Designing a minibinder for a Solirubrobacter receiver domain

The target is a response regulator receiver domain-containing protein from Solirubrobacter. Its binding site is a largely hydrophobic patch of helices and loops, with charged residues along the edge.

Target sequence: MPRVLIADDDPVMRMLLTAVVDNDPALELVGAAEDAPQAVELARQHGPDVVLLDVEMPGGGGPHAAREIKRLSPTTRVLALSAHATGEQRDAMETAGADGYVVKGTPPAEVAKALRGH

Starting binder, a helical protein of 92 residues: MSIEERLEKILQQFRREFRGVPPETREVFEKIEFKFEIVISLLKNELSPKKKKKLKKAAKILIELIKKHSKDFSPEFQEQLDRAEKALDEVD

Here is the predicted structure of the unmutated complex.
């Protein structure tokens, strides 16, 4: 059962993404971070299997958090969540070591499927 | 009309209202649209009263965000938003 960390500075998005995880019996929520430093700290503390990480967190925090999480735990999957399928923020997340990409607009069932992995 | 049906109609009309908008406005609307889709999808499931209340609260916040742009929307859509907001307030 994949252990999931959510990181998004938008409180409505955090609420909804945690509900997506809680509604999937194959997933376990271990934390929800509101900024990049908290995402890194919760990842260190909980050792998640997958992190859904918002690229649009202020101050370019998404790519930094992705880099730090991959450094701390190379086996942790980092999925970038972005409003755009392409762009500079997507490129920065890929360079930071993100393992996958979820576009805002992806159906909730497909978001859950991406979190389950394989 | 159920709350799910109201929210689906709002999403449909929201999509129609933002056609042809500038790129910067479209980005804002796309983020609202995504959250709205998640709310509607989850509300179609069998939910505990606590989970349903949280989703309705999220829907109300999203309607308030849509209303911040409402002066450029049709009067019919503005009325739809008002009715949905009121319906969400009346359900505990």
């Amino acid at each position: 059962m994949p252990r999931v960390l959510i990181a998004d500075d938008d409180p409505v998005m955090r609420m909804l993404l945690t509900a997506v995880v809680d509604n999937d019996p194959a997933l376990e929520l271990v934390g929800a971070a509101e900024d990049a430093p908290q995402a890194v700290e919760l990842a260190r503390q909980h050792g998640p299997d997958v992190v859904l990480l918002d690229v649009e967190m202020p101050g370019g925090g998404g790519p930094h958090a992705a880099r730090e999480i991959k450094r701390l735990s190379p086996t942790t999957r980092v999925l970038a969540l972005s409003a755009h399928a392409t762009g500079e923020q997507r490129d920065a997340m890929e360079t930071a070591g993100a393992d996958g990409y979820v576009v805002k607009g992806t159906p909730p069932a497909e978001v859950a499927k991406a979190l389950r992995g394989h | 009309m159920s709350i799910e049906e109201r929210l689906e109609k709002i999403l449909q009309q929201f999509r129609r209202e933002f056609r042809g908008v500038p790129p910067e406005t479209r980005e804002v609307f796309e983020k609202i649209e995504f959250k709205f889709e998640i709310v509607i999808s989850l509300l179609k499931n069998e939910l505990s009263p606590k989970k349903k209340k949280k989703l309705k609260k999220a829907a109300k916040i999203l309607i308030e965000l849509i209303k911040k742009h409402s002066k450029d929307f049709s009067p019919e859509f503005q009325e739809q938003l008002d009715r949905a907001e009121k319906a969400l307030d009346e359900v505990d």

The binder initially lays helix 2 across the site, from target Glu56 at one end, over Met13, Leu16 and Pro108, to Asn23 at the other. All structures and binding changes here are computer predictions, not laboratory measurements. Each step is compared with the parent sequence, the best design up to that point.

Step 1. Problem: What does Ile38Gln do in binder helix 2? Solution: Predicted binding is far weaker. Ile38 rests against target Leu16 and Pro108, whereas the glutamine variant cannot be placed reliably on the target. A polar amide probably suits these nonpolar neighbours poorly, since they cannot replace its hydrogen bonds to water. Ile38 stays.

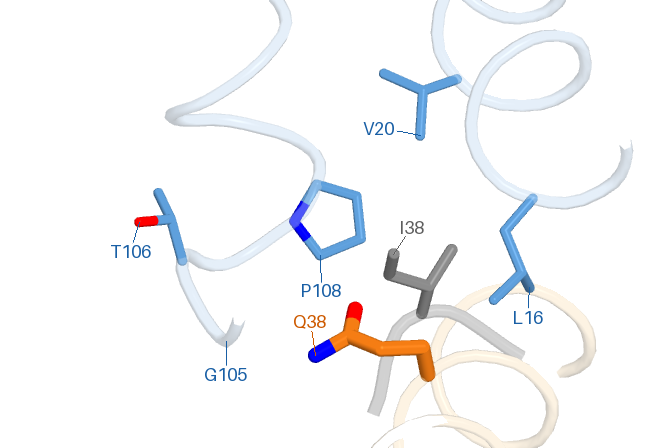
Ile38Gln near target Leu16, Val20 and Pro108, with the old side chain gray, the new one orange and target residues blue. Throughout, dashed lines are the polar contacts of just the one model drawn; the discussion ignores those that don't recur across predictions.

Step 2. Problem: How does Leu42Tyr, a turn further along, fare? Solution: It underperforms by a wide margin in silico. Binder Leu42 touches target Ala19, Val20 and Asn23, and with tyrosine the binding arrangement becomes uncertain. The larger, hydroxyl-tipped ring may not fit against this target helix. Leucine is retained.

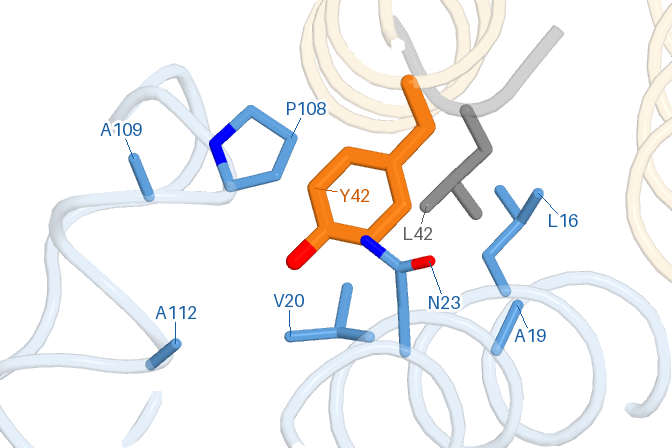
Leu42Tyr beside target Leu16, Ala19, Val20 and Asn23.

Step 3. Problem: What follows from Ser41Tyr in helix 2? Solution: The modelled interaction gets stronger. Serine contacts only target Pro108, while tyrosine also reaches Ala109. Elsewhere, binder Lys31 gains contact with target Ala83. Aromatic rings often sit well against proline, so broader nonpolar coverage is a plausible cause. This variant becomes the parent sequence.

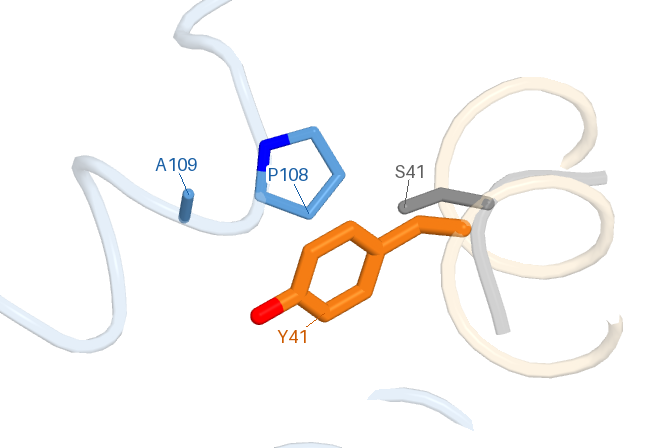
Ser41Tyr with target Pro108 and Ala109.

Step 4. Problem: Does Glu37Val, in the same helix, make a difference? Solution: Predicted binding is about the same. Binder Glu37 only grazes target Gly105, Thr106 and Pro108. Valine settles against Pro108, but any benefit may be offset by its lower preference for helices. The substitution is not kept.

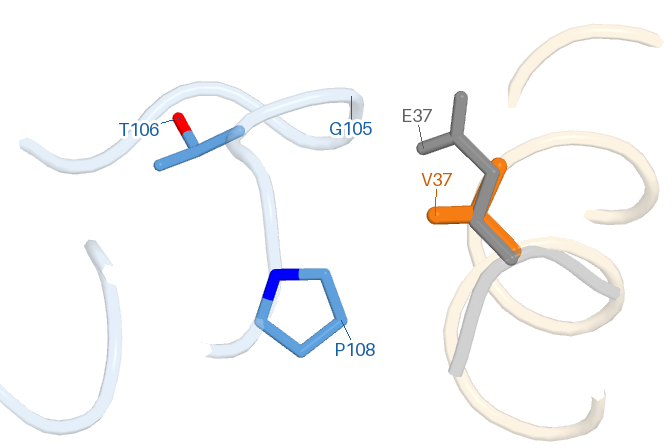
Glu37Val next to target Gly105, Thr106 and Pro108.

Step 5. Problem: What is the effect of Glu30Ser, earlier in helix 2? Solution: The variant performs on a par with the parent sequence in silico. Binder Glu30 hydrogen-bonds to target His84, whereas serine makes no lasting contact. The salt bridge from binder Lys31 to target Glu56 also disappears, suggesting that neither polar link contributes much overall. Glu30 stays.

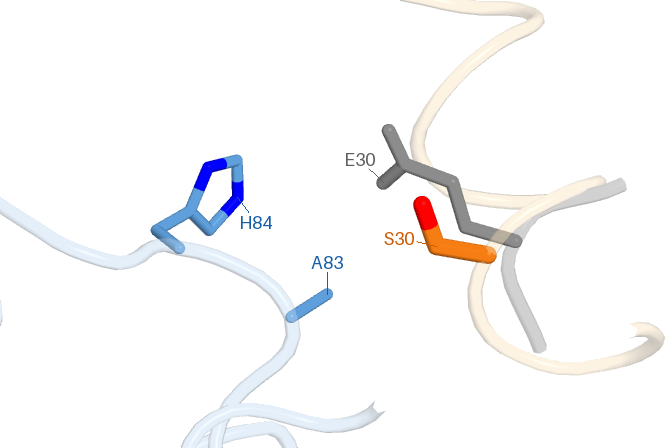
Glu30Ser near target Ala83 and His84.

Step 6. Problem: How does Glu30His compare? Solution: The modelled interaction is again essentially unchanged. Histidine, although larger than serine, finds no stable partner, and the same hydrogen bond and salt bridge are lost. Water may compete well for such bonds at the edge of the site. The parent sequence stands.

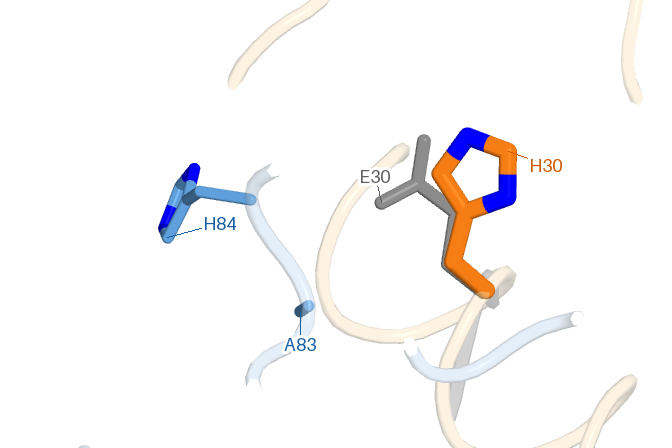
Glu30His near target Ala83 and His84.

Step 7. Problem: What happens with Glu37Gln/Lys52Arg/Leu62Ile, spanning helices 2 and 3? Solution: The combination is predicted to improve binding. Where glutamate skimmed the target, binder Gln37 hydrogen-bonds to the backbone of target Gly105 and lies against Pro108. Unlike a carboxylate, its amide can donate a hydrogen bond to a backbone carbonyl. Binder Ile62 reaches target Val12, which leucine did not, while position 52 stays out of contact. Either new interaction could help, but neither is tested alone. All three substitutions are carried forward.

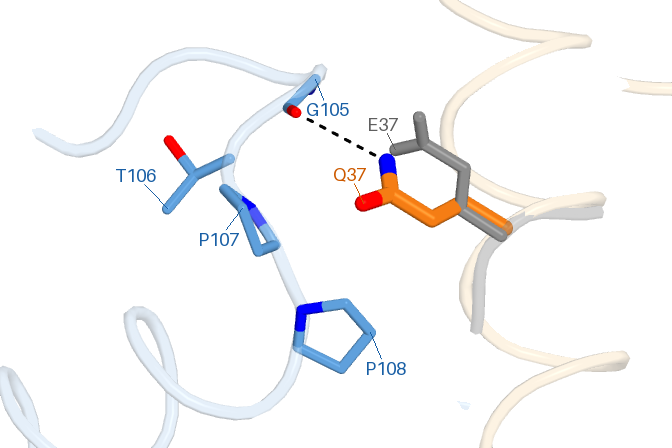
Glu37Gln beside target Gly105, Thr106, Pro107 and Pro108.

Step 8. Problem: What does Leu47Val do in a binder loop? Solution: Predicted binding holds level. Neither residue makes a persistent target contact, so shortening this side chain probably leaves the interface alone. Leu47 remains.

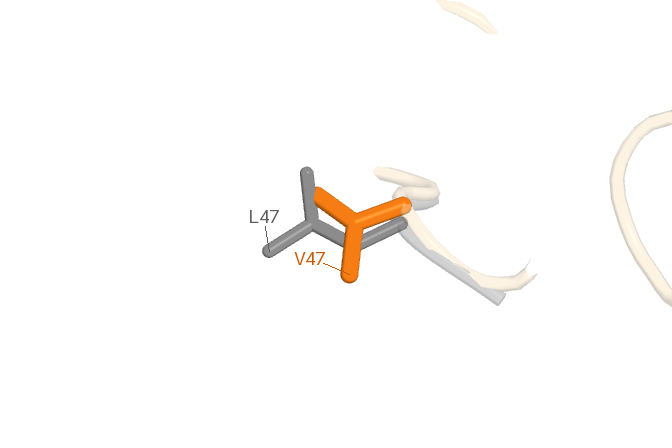
Leu47Val, with no target residue close enough to be drawn.

Step 9. Problem: How does Gln12Glu/Glu27Lys/Lys31Thr, in helices 1 and 2, fare? Solution: It outperforms the parent sequence in silico. Binder Glu27 sat near the likewise negative target Glu56, and binder Lys31, though salt-bridged to Glu56, sat near the positive target Lys104. Now Lys27 lies against target Glu56 and Ala83, and Thr31 just brushes Met13 and Lys104. Binder Glu30 gains a hydrogen bond to the target His84 backbone, while binder position 12 makes no regular contact in either form. Relief of charge repulsion plausibly outweighs the lost salt bridge, though the individual contributions are unknown. All three substitutions join the parent sequence.

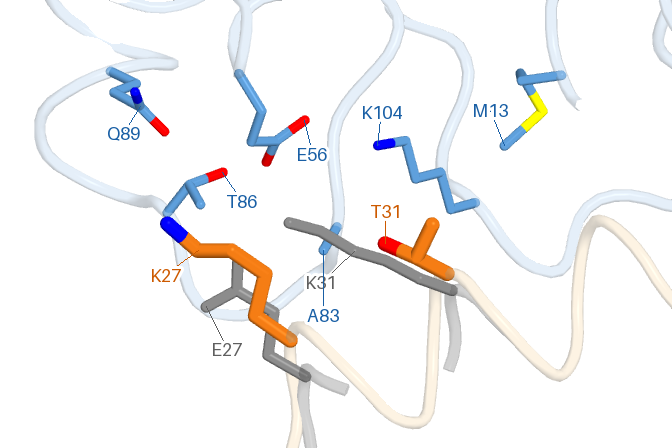
Glu27Lys/Lys31Thr with target Met13, Glu56, Ala83 and Lys104.

Step 10. Problem: What comes of Lys51Met/Glu64Lys/Gln80Ile in helices 3 and 4? Solution: This set is predicted to impair binding. Binder Met51 makes a new contact with target Ala19, while positions 64 and 80 remain off the interface. Binder Tyr41 picks up target Ala109, but Leu42 trades target Leu16 for Asn23, and Lys35 loses target Val12. The substitutions may nudge helix 2 into a less favorable position. None is kept.

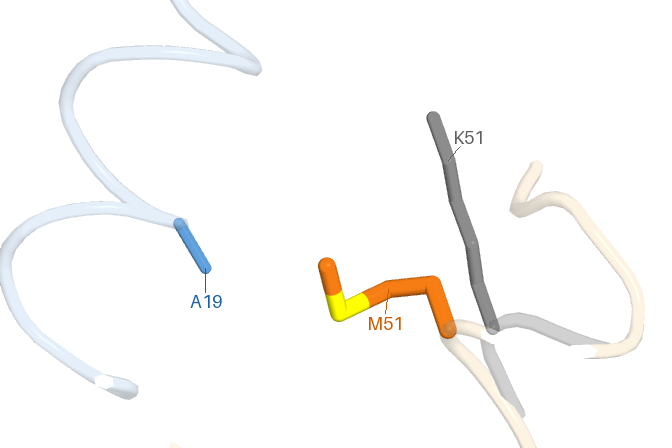
Lys51Met beside target Ala19.

Step 11. Problem: What is the effect of Glu30Asn/Tyr41Asp/Glu46His, in helix 2 and the following loop? Solution: The modelled interaction gets much weaker. Binder Asn30 bonds to the backbone of target Ala83 instead of His84, and His46 loses glutamate's faint contact with target Asn23. Asp41 still touches target Pro108, but offers a charge in place of a ring. Binder Gln37 loses its bond to target Gly105, and binder Lys35 and Leu42 change contacts as in step 10. Given steps 3, 5 and 6, Tyr41Asp is the likeliest cause, although it is not isolated. The set is dropped.

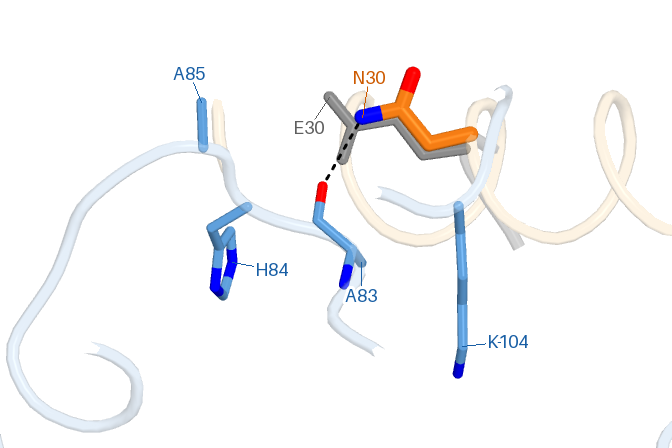
Glu30Asn with target Ala83, His84, Ala85 and Lys104.

Step 12. Problem: How does Val39Met/Lys54Trp/Ala58Met, in helices 2 and 3, compare? Solution: Predicted binding is weaker. At binder positions that previously only grazed the target, Trp54 now covers target Met15 and Ala19, and Met58 meets Val12, Met15 and Leu16. However, Met39 touches target Leu16 less than valine did, binder Leu42 loses it, and binder Glu30 loses its Ala83 contact and His84 backbone bond. The added bulk may hold helix 2 away from the target. The parent sequence is retained.

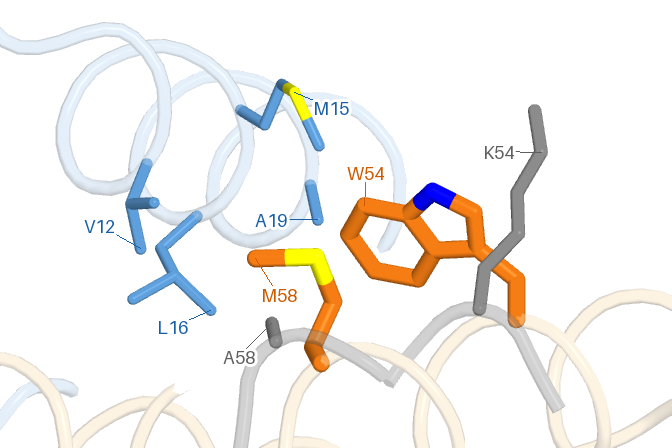
Lys54Trp/Ala58Met near target Val12, Met15, Leu16 and Ala19.

Step 13. Problem: What does Phe34Leu/Ile38Leu/Leu42Pro do in helix 2? Solution: It is predicted to weaken binding greatly. In the parent sequence, Phe34 contacts target Met13, Leu81, Lys104, Gly105 and Val111, Ile38 bridges Leu16 and Pro108, and Leu42 covers Leu16, Ala19 and Val20. The variant yields no trustworthy complex to compare. Proline probably distorts the helix, and losing the aromatic ring may add to the damage. All three substitutions are discarded.

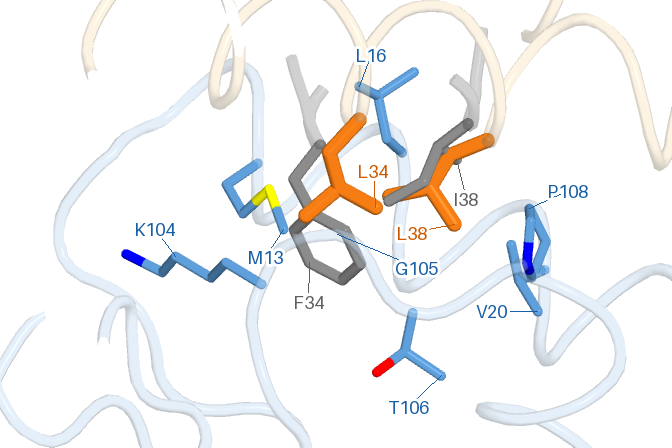
Phe34Leu/Ile38Leu among target Met13, Leu16, Lys104 and Pro108.

Step 14. Problem: What happens with Glu30Leu in helix 2? Solution: It roughly matches the parent sequence in silico. Binder Glu30 lies against target Ala83 and His84 and bonds to the His84 backbone, whereas leucine only skims Ala83 and Lys104. As with serine and histidine, glutamate's contacts appear dispensable. The substitution is not adopted.

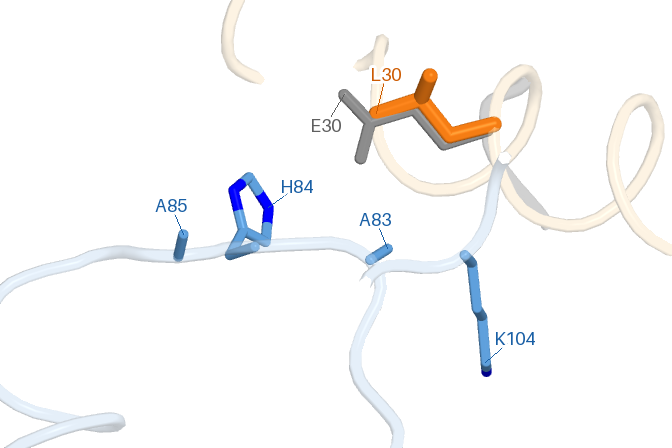
Glu30Leu with target Ala83, His84, Ala85 and Lys104.

Step 15. Problem: Does Ala84Leu, in binder helix 4, make a difference? Solution: The modelled interaction gets weaker. Neither side chain engages the target, so direct contacts do not explain this. Binder Lys35 and Ile62 lose target Val12 and Glu30 loses target Ala83, although Tyr41 gains Ala109 and Leu42 gains Asn23. Leucine may alter how the binder's own helices fit together. Alanine stays.

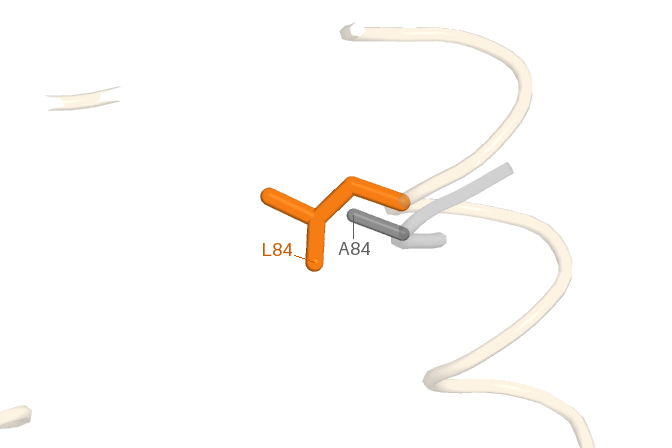
Ala84Leu, with no target residue near enough to be shown.

Step 16. Problem: How does Phe34Leu/Ile38Leu/Tyr41His, all in helix 2, fare? Solution: It underperforms heavily in silico. Binder Leu34 keeps target Met13 and Lys104 but loses phenylalanine's reach to Leu81, Gly105 and Val111. Leu38 retains target Leu16 and Pro108 and adds Leu17, and His41 still meets Pro108. An underfilled pocket around binder position 34 is the most evident explanation, though the other substitutions may contribute. The parent sequence is unchanged.

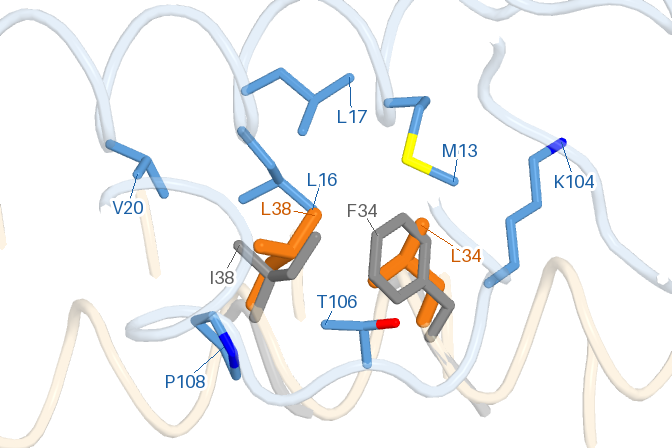
Phe34Leu/Ile38Leu among target Met13, Leu16, Leu17, Lys104 and Pro108.

Step 17. Problem: What follows from Phe34Leu/Leu42Phe/Ala58Gly in helices 2 and 3? Solution: Predicted binding is much weaker, and no dependable bound arrangement emerges. Binder Leu34 may again underfill its pocket, while Phe42 may crowd target Leu16, Ala19 and Val20. Glycine removes the methyl group at a position lightly touching target Val12, Met15 and Leu16, and could loosen helix 3. These effects cannot be separated, and the set is rejected.

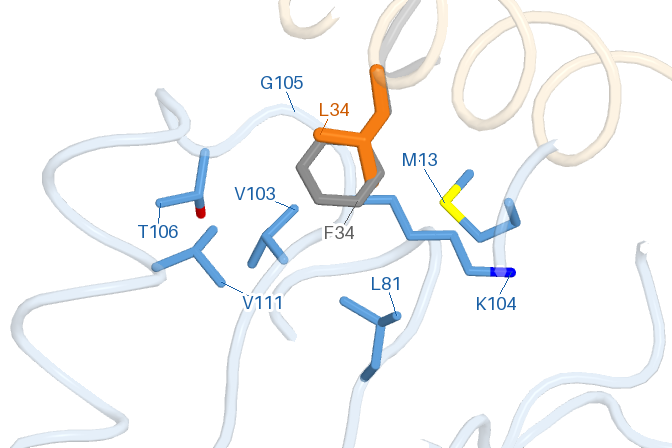
Phe34Leu with target Met13, Leu81, Lys104, Gly105 and Val111.

The best design overall comes from step 9. It carries Gln12Glu/Glu27Lys/Lys31Thr/Glu37Gln/Ser41Tyr/Lys52Arg/Leu62Ile, has a confidently modelled interface and far outperforms the starting binder in silico.

Final sequence: MSIEERLEKILEQFRREFRGVPPETRKVFETIEFKFQIVIYLLKNELSPKKRKKLKKAAKIIIELIKKHSKDFSPEFQEQLDRAEKALDEVD

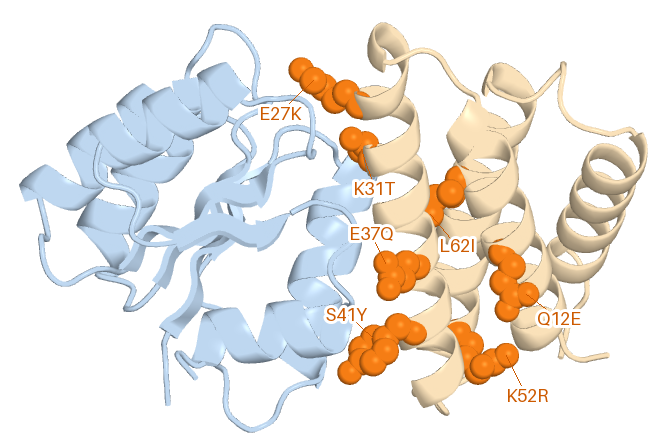
The whole final complex, with the target pale blue, the binder pale orange and side chains that differ from the start as orange spheres.

The predictions favor a binder helix with a closely fitted hydrophobic face. Binder Phe34 reaches between target Met13, Leu81 and Val111, Ile38 spans target Leu16 and Pro108, and Leu42 covers target Leu16, Ala19 and Val20. Tyrosine at position 41, against target Pro108, is the only gain traced to a single substitution. The case for Phe34 is less direct, since it is only ever replaced in combination. Binder Lys35 adds a salt bridge to target Asp10, and the aliphatic Val39, Ile61 and Ile62 lie against target Leu16 or Val12.

Around that face, the predictions favor a hydrogen-bonding glutamine at binder position 37 for the target Gly105 backbone, a lysine at 27 near target Glu56, and an uncharged residue at 31 near target Lys104, although each arrives with other substitutions. Position 30 accepts varied side chains. The modelled results argue against a polar residue at 38 and tyrosine at 42. Less certainly, they also discourage proline or phenylalanine at 42, a smaller residue at 34, aspartate at 41, like charges facing each other, and extra bulk that disturbs the contacts of helix 2.